# Heavy-chain swaps in an antibody against an integron cassette protein

The surface covered by the binder centred on a loop running through T80, N81 and M82 of a bacterial putative integron gene cassette protein. Beside it lay a hydrophobic patch of L8, A9, F76 and W77, and the acidic helix residues D79 and D86.

Target sequence: MSYLRTQLATDFPAPTNWWQRLLDIDTANPGYRGKYHLVRSWLIEFDQSGDPWREIALDEQGSVVFAGPSQKDYGFWLDTNMREPDFSGESVTIEYFEQMWAASGVVAP

Starting antibody Fv: VH: QVQLVQSGAEVKKPGASVKVSCKAFGYNLLFHEIHWVRQAPGQGLEWVGWILPLVDKTNYAQKFQGRVTMTRDTSISTAYMELSRLRSDDTAVYYCARARGRYYRLDIWGQGTMVTVSS VL: DIQMTQSPSSVSASVGDRVTIACRASESIGNELNWYQQRPGKAPQLLIYAADNLYSGVPSRFSGSGSGTDFTLTINSLQPEDFATYYCQQFYGETSTFGGGTKLEIK

Computed backbone of the complex, before any changes:
Amino acid sequence: MSYLRTQLATDFPAPTNWWQRLLDIDTANPGYRGKYHLVRSWLIEFDQSGDPWREIALDEQGSVVFAGPSQKDYGFWLDTNMREPDFSGESVTIEYFEQMWAASGVVAP
Amino acid sequence: QVQLVQSGAEVKKPGASVKVSCKAFGYNLLFHEIHWVRQAPGQGLEWVGWILPLVDKTNYAQKFQGRVTMTRDTSISTAYMELSRLRSDDTAVYYCARARGRYYRLDIWGQGTMVTVSS
Amino acid sequence: DIQMTQSPSSVSASVGDRVTIACRASESIGNELNWYQQRPGKAPQLLIYAADNLYSGVPSRFSGSGSGTDFTLTINSLQPEDFATYYCQQFYGETSTFGGGTKLEIK
Repeated sequence: MSYLRTQLATDFPAPTNWWQRLLDIDTANPGYRGKYHLVRSWLIEFDQSGDPWREIALDEQGSVVFAGPSQKDYGFWLDTNMREPDFSGESVTIEYFEQMWAASGVVAP
Repeated sequence: QVQLVQSGAEVKKPGASVKVSCKAFGYNLLFHEIHWVRQAPGQGLEWVGWILPLVDKTNYAQKFQGRVTMTRDTSISTAYMELSRLRSDDTAVYYCARARGRYYRLDIWGQGTMVTVSS
Repeated sequence: DIQMTQSPSSVSASVGDRVTIACRASESIGNELNWYQQRPGKAPQLLIYAADNLYSGVPSRFSGSGSGTDFTLTINSLQPEDFATYYCQQFYGETSTFGGGTKLEIK
């Protein structure tokens, strides 16, 4: 497992037009809906193959906005074709990731 | 709604090039592979390749290496496929499709673009 | 490239029949195979992904099975709307290939 902080996918505007509202109705992640515009960074856990496994979205203060996957949310990065080498960002420790995961209160399925 | 809208039909002569566009609506083009698949009249589906728009990473079927180029313009949420040195057997409907997740589910397809190559 | 062989190339069947379509890979692809339905004049639509997972909204009369080199799509209790051509697709490795297709005709 490896752990990355990235600022990819942090430029969601507040939903003020029709196509941005369509992003808010994505049924893969109902628990993320309406909160994407708060996201300023992501913490992503990758498996040995480089596939995304868990994710945590952080706001401007570094607090959890949402995390996944869970019983109801598939995961934003898990639903993409991105693999670890495709990401820009910096390594983070497993200890930091697990601390933020615990703070999310999310139970992985 | 999630939608892929392709450019209109093209008629070309042998030896020319064609560039087909695929505009994405309702999702972020950057993070999903766009696959290109063609179908000659009365024939089966043939995979051409994919592009991952964020990193401009591409992969092409061996048959098309050296003749196909896939690009994108992320500012207008559009992917492109250009096929050069056209032959009559390149006559086909060309589809773009969005891939989702680790199983590369091609769940949303464009309407198709007919490319006709005739002398 | 991995070659995908579909059989039969066409099949004629009646409403209510059970139809089985086969797909064979030239090398082992694990479960990395998807099935698509294409109605005349339309773009393909995803039916089954990763060999045996039913895509959202697809009727339960469709099922997939197999792994390695041999895969099967089954339609239980054929309906008139199932008249279409069916394609398997492998996504093992960096490139993809489709099978040659199976045209299902309602008798």

The prefixes H: and L: denote the antibody's heavy and light chains, and target residues have no prefix. Numbering is sequential along each chain and follows no antibody scheme. All structures and binding effects described here came from computation, not from measurement.

In the starting model, H:F31 of CDR-H1 lay against the hydrophobic patch, while H:L52 and H:L54 of CDR-H2 covered M82. The backbones of H:F31, H:E33 and H:G101 hydrogen-bonded to N81. H:K57 formed a salt bridge with D86, as did H:R100 and H:R105 of CDR-H3 with D79. This design was the first running best.

## The central loop and its surroundings

Trial 1, H:K57→N + H:R102→F, ranked worse than the running best. The salt bridge from H:57 to D86 became a hydrogen bond from a neutral amide. Arginine at H:102 had only grazed D51, W53 and L78, whereas phenylalanine rested against P52 and R83, and H:F31 lost contact with F76. Removing two positive charges near acidic residues may have outweighed the new packing.

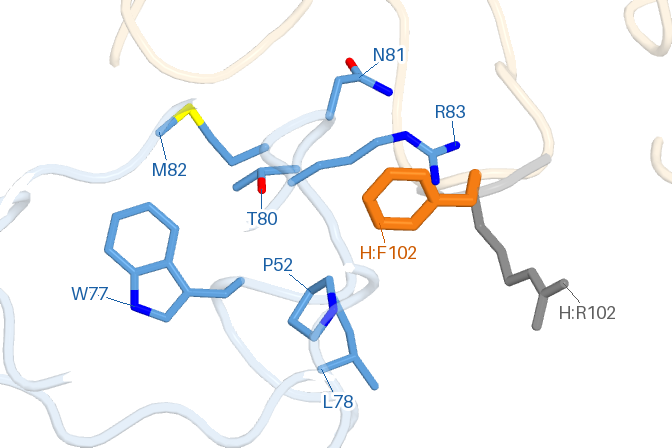
H:R102→F is shown near P52 and R83, with the old side chain in gray, the new one in orange and target residues in blue. Dashes in these pictures mark polar contacts in a single prediction; the text follows the consensus of the predictions, so the two can differ.

In trial 2, H:H32→Q + H:R105→T was predicted to impair binding severely. Histidine had made only slight contact with D79, T80 and N81, but arginine had paired with D79, which a short, neutral threonine cannot do in the same way. The variant could not be placed reliably on the target, leaving that explanation tentative.

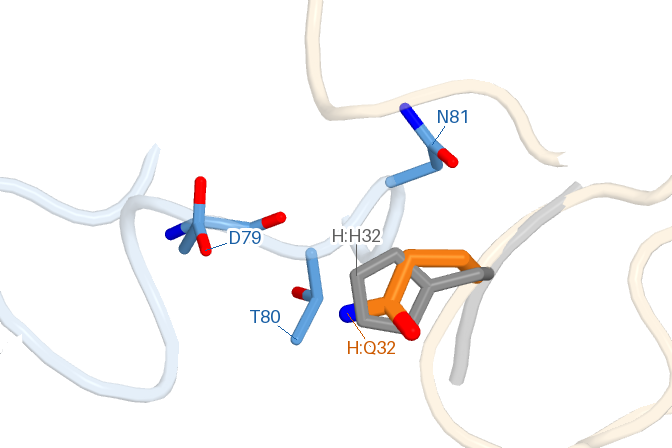
H:H32→Q is shown beside D79, T80 and N81, with the variant laid onto the earlier design's pose.

Trial 3 introduced H:Y27→R + H:A99→S and ranked far worse. Tyrosine had held no consistent contact, while the new arginine reached F12 and formed a salt bridge with D24. Serine lost alanine's faint contact with N81. These contacts did not explain so large a decline, though either swap might have disturbed the shape of its own loop.

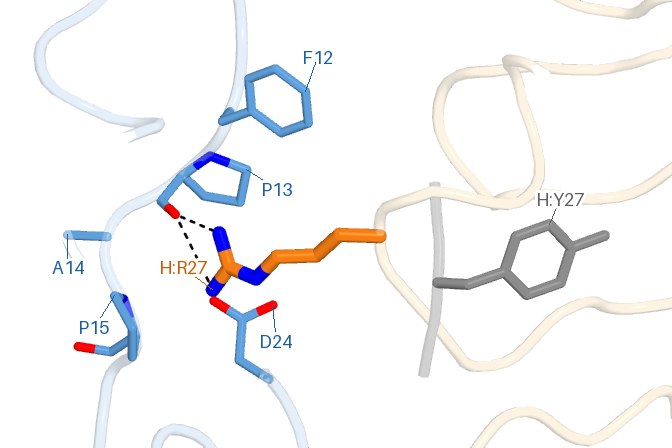
H:Y27→R is shown near F12 and D24, with the old binder laid onto the new pose.

Predicted affinity was far lower with H:H32→N + H:R102→K in trial 4. Both original residues had only brushed the target, and lysine preserved the positive charge, yet no dependable binding geometry emerged. The old contacts offered little explanation. Histidine may have helped support CDR-H1, but its role was not isolated.

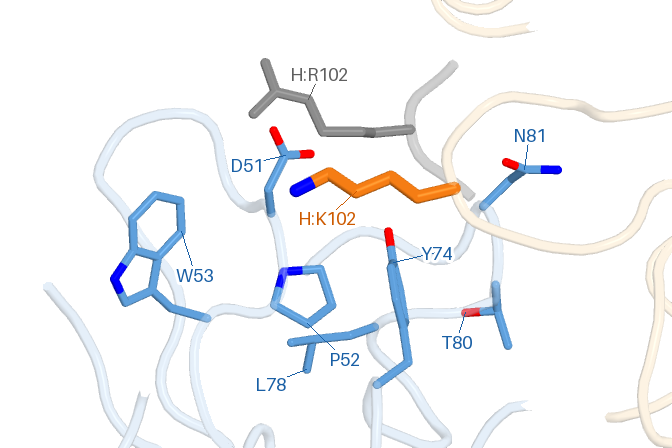
H:R102→K is shown among D51, W53, Y74 and L78.

Trial 5, H:G26→F + H:A99→Q, was predicted to impair binding. Phenylalanine reached L23 from a previously unengaged position, and glutamine turned a marginal contact with N81 into a hydrogen bond. The binder also shifted: H:E33 gained hydrogen bonds to N81, while H:F31 met F12 and left A9, W77 and T80. Unseating H:F31 plausibly cost more than the additions supplied.

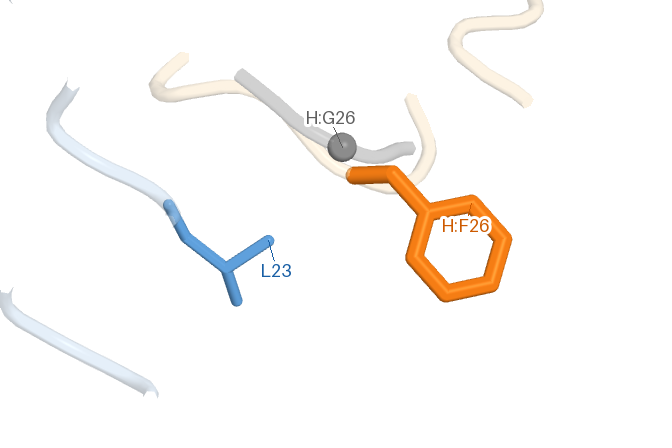
H:G26→F is shown beside L23, with the old binder laid onto the new pose.

## CDR-H3 and the aspartates D79 and D86

With H:G101→S + H:R102→H, trial 6 ranked far worse. The glycine backbone had hydrogen-bonded to D79 and N81, while H:R102 had sat loosely near D51. The variant's position on the target was uncertain. Glycine allows backbone angles that other residues resist, so serine may have distorted this close approach, although the lost charge could also have mattered.

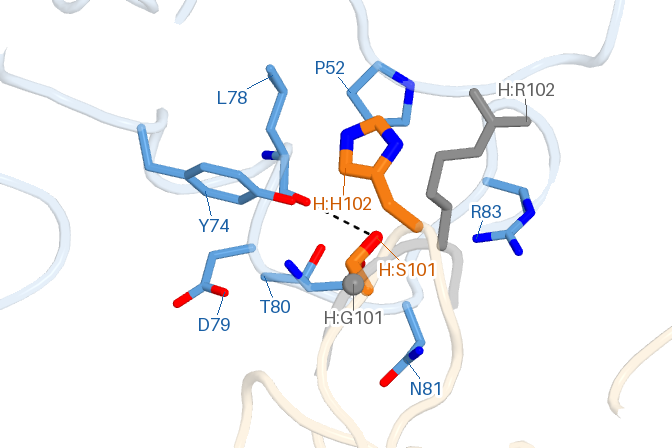
H:G101→S + H:R102→H is shown with L78, D79, T80 and N81.

Trial 7 combined H:R102→I + H:R105→P, and predicted affinity fell sharply. No trustworthy model of the complex was obtained. The swaps removed the arginine near D51 and one that had paired with D79. Proline, which restricts the backbone and lacks an amide hydrogen, may also have reshaped CDR-H3.

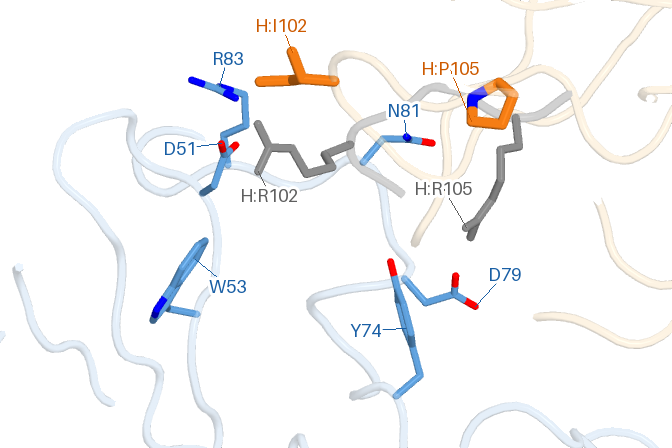
H:R102→I + H:R105→P is shown near D51, W53 and D79, with the variant laid onto the earlier design's pose.

In trial 8, H:K57→Y + H:Y104→Q ranked worse. Tyrosine at H:57 merely skimmed D86 where lysine had formed a salt bridge, and H:104 remained in light contact with N81. H:G101 gained a backbone hydrogen bond with T80, but H:L54 lost L8. Together with trial 1, this suggested that D86 favored a positive partner.

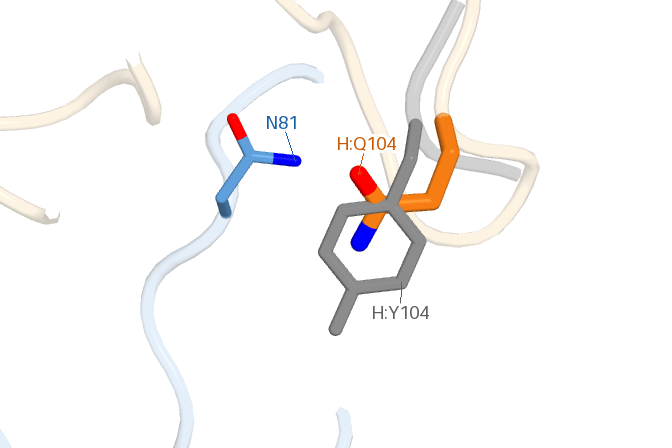
H:Y104→Q is shown next to N81.

## The aromatic patch at F12 and the approach to N81

Trial 9, H:N28→I + H:Y104→R, was predicted to improve binding. Asparagine had made no stable contact, whereas isoleucine settled against F12, W19 and F76, an aromatic surface suited to a nonpolar side chain. H:104 went from grazing N81 to placing a positive charge near R83, normally an unfavorable arrangement, but H:R102 gained salt bridges with D47 and D51. The packing, the salt bridges or both could have produced the gain. Both swaps were carried forward in the new running best.

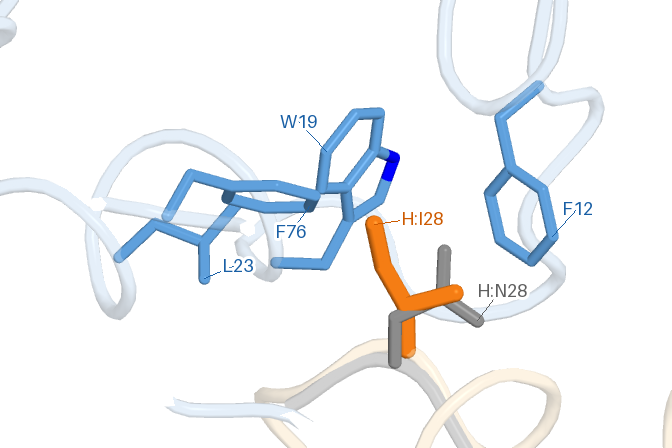
H:N28→I is shown with F12, W19, L23 and F76.

Against this running best, H:L30→Y + H:A99→V ranked far worse in trial 10. Tyrosine just reached D11 where leucine had been unengaged, and valine, like alanine, scarcely met N81. H:H32 gained a hydrogen bond to the D79 backbone. The contacts did not account for the loss.

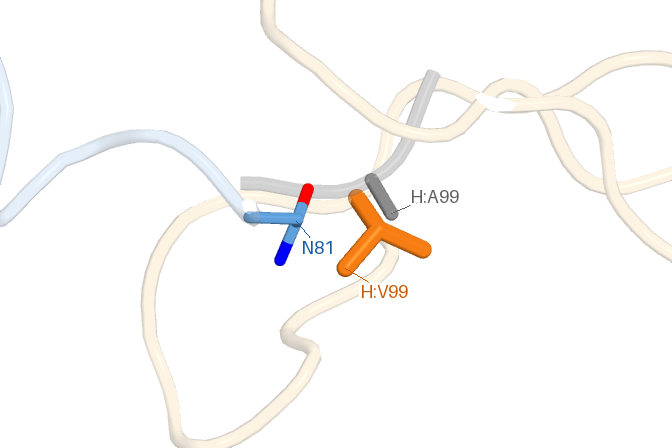
H:A99→V is shown beside N81.

Trial 11 made the swaps H:I28→W + H:R100→K, and predicted affinity was lower. Tryptophan kept F12 and added I25 but gave up W19 and F76, perhaps because its ring was too bulky for the space isoleucine had filled. At H:100, lysine retained the salt bridge with D79 and exchanged the one with D26 for one with D24.

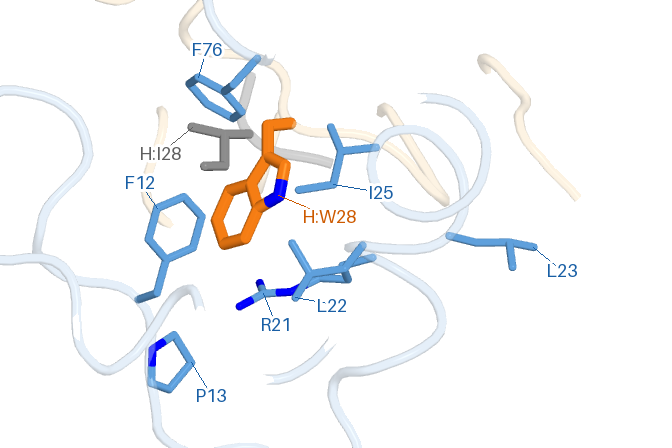
H:I28→W is shown among F12, L23, I25 and F76.

## Backbone contacts from D79 to N81

In trial 12, H:E33→R + H:A99→N was predicted to impair binding greatly. Arginine kept glutamate's contacts with N81, adding a hydrogen bond there and a salt bridge with D86, and asparagine pressed closer to N81 than alanine had. However, the binder moved, breaking the hydrogen bond from H:G101 to N81 and the salt bridges from H:R102 to D51 and H:R105 to D79. Serine, glutamine, valine and asparagine at H:99 had all appeared in poorer variants, consistent with limited room there, although each came with another swap.

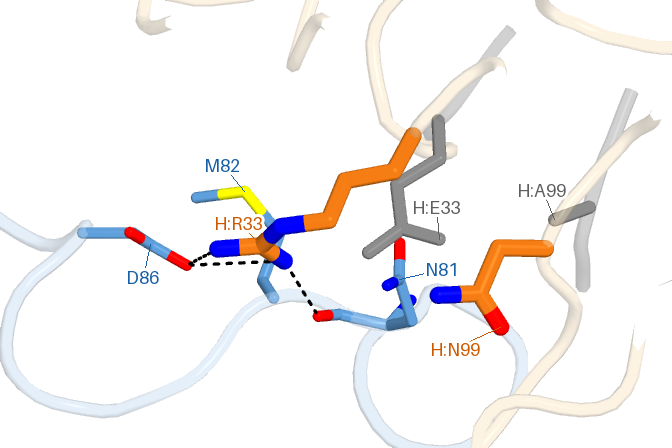
H:E33→R + H:A99→N is shown with N81, M82 and D86.

Trial 13, H:G101→R + H:R102→Q, ranked far worse. Glycine's backbone hydrogen bonds to D79, T80 and N81 gave way to an arginine side chain lying along L78, D79 and T80 and bonding to the target backbone. Glutamine lost the salt bridges with D47 and D51 and only brushed Y74. In the altered pose, H:F31 left A9, W77 and T80 for F12 and Y36. As in trial 6, the original glycine and arginine appeared important as a pair.

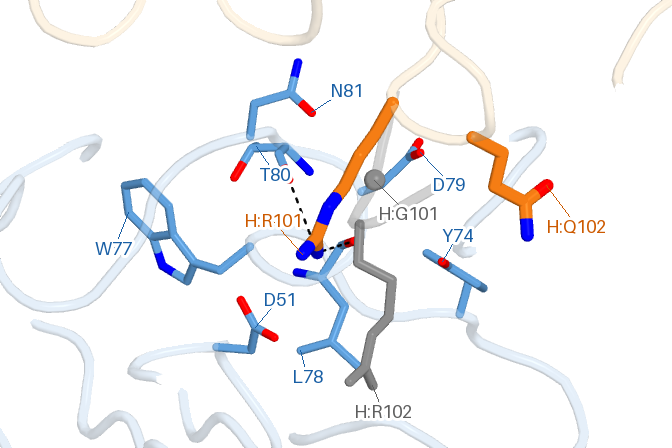
H:G101→R + H:R102→Q is shown near D51, Y74, L78, D79 and T80.

## CDR-H1 and the neighbouring acidic residues

Predicted affinity was lower for H:F31→V + H:R100→G in trial 14. The smaller valine retained F76, W77 and T80 but lost A9 and M82, and its backbone bonded to T80 instead of N81. Glycine removed the salt bridges with D26 and D79. The binder shifted, and H:R102 lost D47. New contacts from H:H32 and H:L54, and the separation of H:R104 from R83, apparently did not compensate.

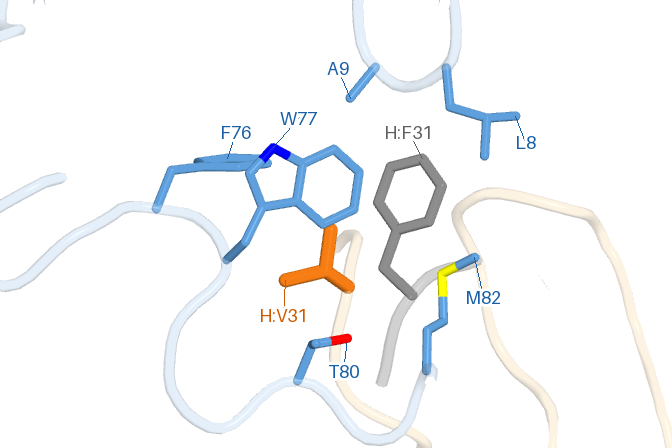
H:F31→V is shown among A9, F76, W77, T80 and M82.

Trial 15 tested H:I28→N + H:R105→E, which ranked worse. Restoring asparagine removed the contacts with F12, W19 and F76. Glutamate, carrying the same charge as D79, lost the salt bridge and found no other lasting partner. Either loss could have explained the result.

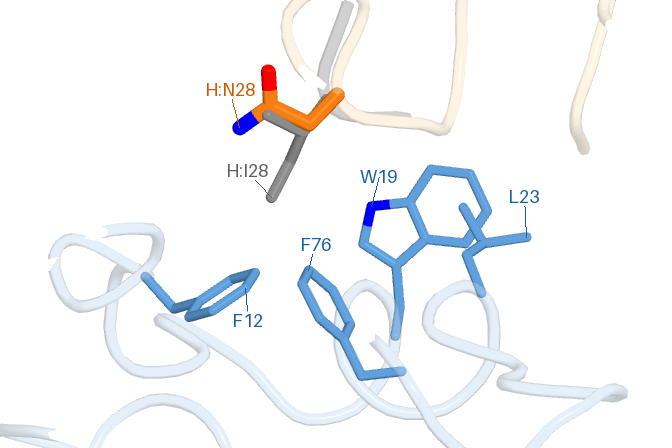
H:I28→N is shown with F12, W19, L23 and F76.

In trial 16, H:H32→R + H:E33→D was predicted to impair binding. Arginine replaced histidine's light contacts with salt bridges to D26 and D79, and aspartate engaged N81 as glutamate had. Next to them, H:F31 gained F12 but lost W77, T80 and its backbone hydrogen bond with N81. That disturbance may have outweighed both the salt bridges and new packing by H:L54 and H:R104.

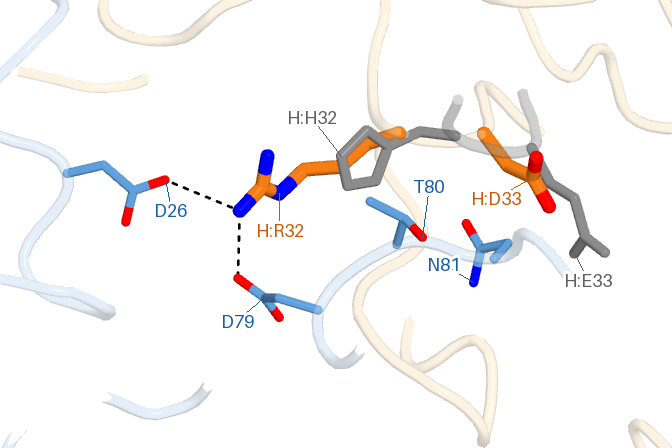
H:H32→R + H:E33→D is shown beside D26, D79, T80 and N81.

Trial 17, H:E33→H + H:V55→N, ranked better and became the running best. Histidine preserved the backbone hydrogen bond and close contact with N81, while asparagine touched D86 less than valine had. The contacts alone did not explain the gain. Removing a negative charge facing an acidic surface may have helped, as may replacing a nonpolar group beside D86.

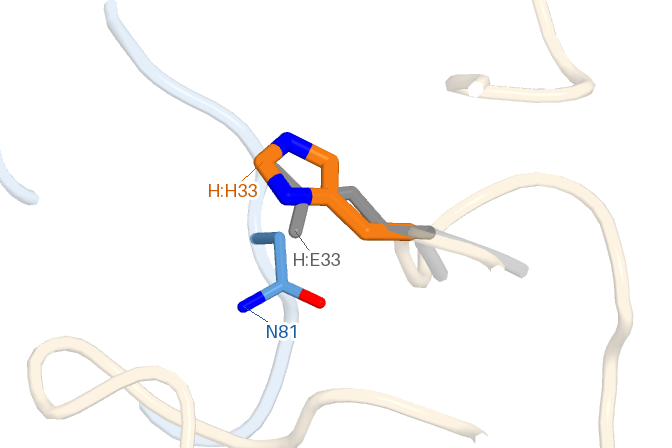
H:E33→H is shown next to N81.

## The whole interface

The best design overall came from trial 17 and ranked far better than the start, with a confidently predicted interface. It carried H:N28→I + H:E33→H + H:V55→N + H:Y104→R.

Final antibody Fv: VH: QVQLVQSGAEVKKPGASVKVSCKAFGYILLFHHIHWVRQAPGQGLEWVGWILPLNDKTNYAQKFQGRVTMTRDTSISTAYMELSRLRSDDTAVYYCARARGRYRRLDIWGQGTMVTVSS VL: DIQMTQSPSSVSASVGDRVTIACRASESIGNELNWYQQRPGKAPQLLIYAADNLYSGVPSRFSGSGSGTDFTLTINSLQPEDFATYYCQQFYGETSTFGGGTKLEIK

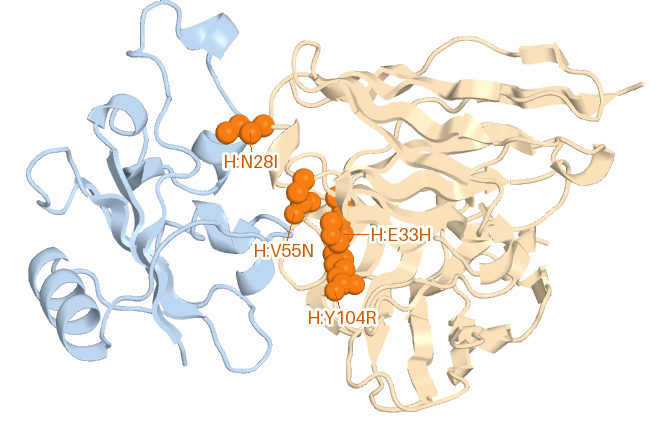
The final complex is shown with the target in pale blue, the binder in pale orange and the side chains that differ from the start as orange spheres.

The predictions favored a heavy-chain interface with hydrophobic contacts flanked by positive charges. Its nonpolar part comprised a medium-sized aliphatic residue at H:28 against F12 and F76, phenylalanine at H:31 across A9, F76, W77, T80 and M82, and leucines at H:52 and H:54 over M82. The backbones of H:31, H:33 and H:101 held N81, with glycine favored at H:101 and histidine accommodated at H:33.

The acidic residues were best matched by basic side chains: H:K57 with D86, H:R98 with D24, H:R100 with D24 and D79, H:R102 with D47 and D51, and H:R105 with D79. Because swaps always came in pairs, these preferences at single positions remained inferences.

The predictions disfavored removing those charges, enlarging H:A99 or H:G101, and replacing H:H32. They also argued against judging a swap by its new contacts alone, since variants that gained hydrogen bonds or salt bridges still ranked worse when H:F31 or the CDR-H3 backbone was displaced.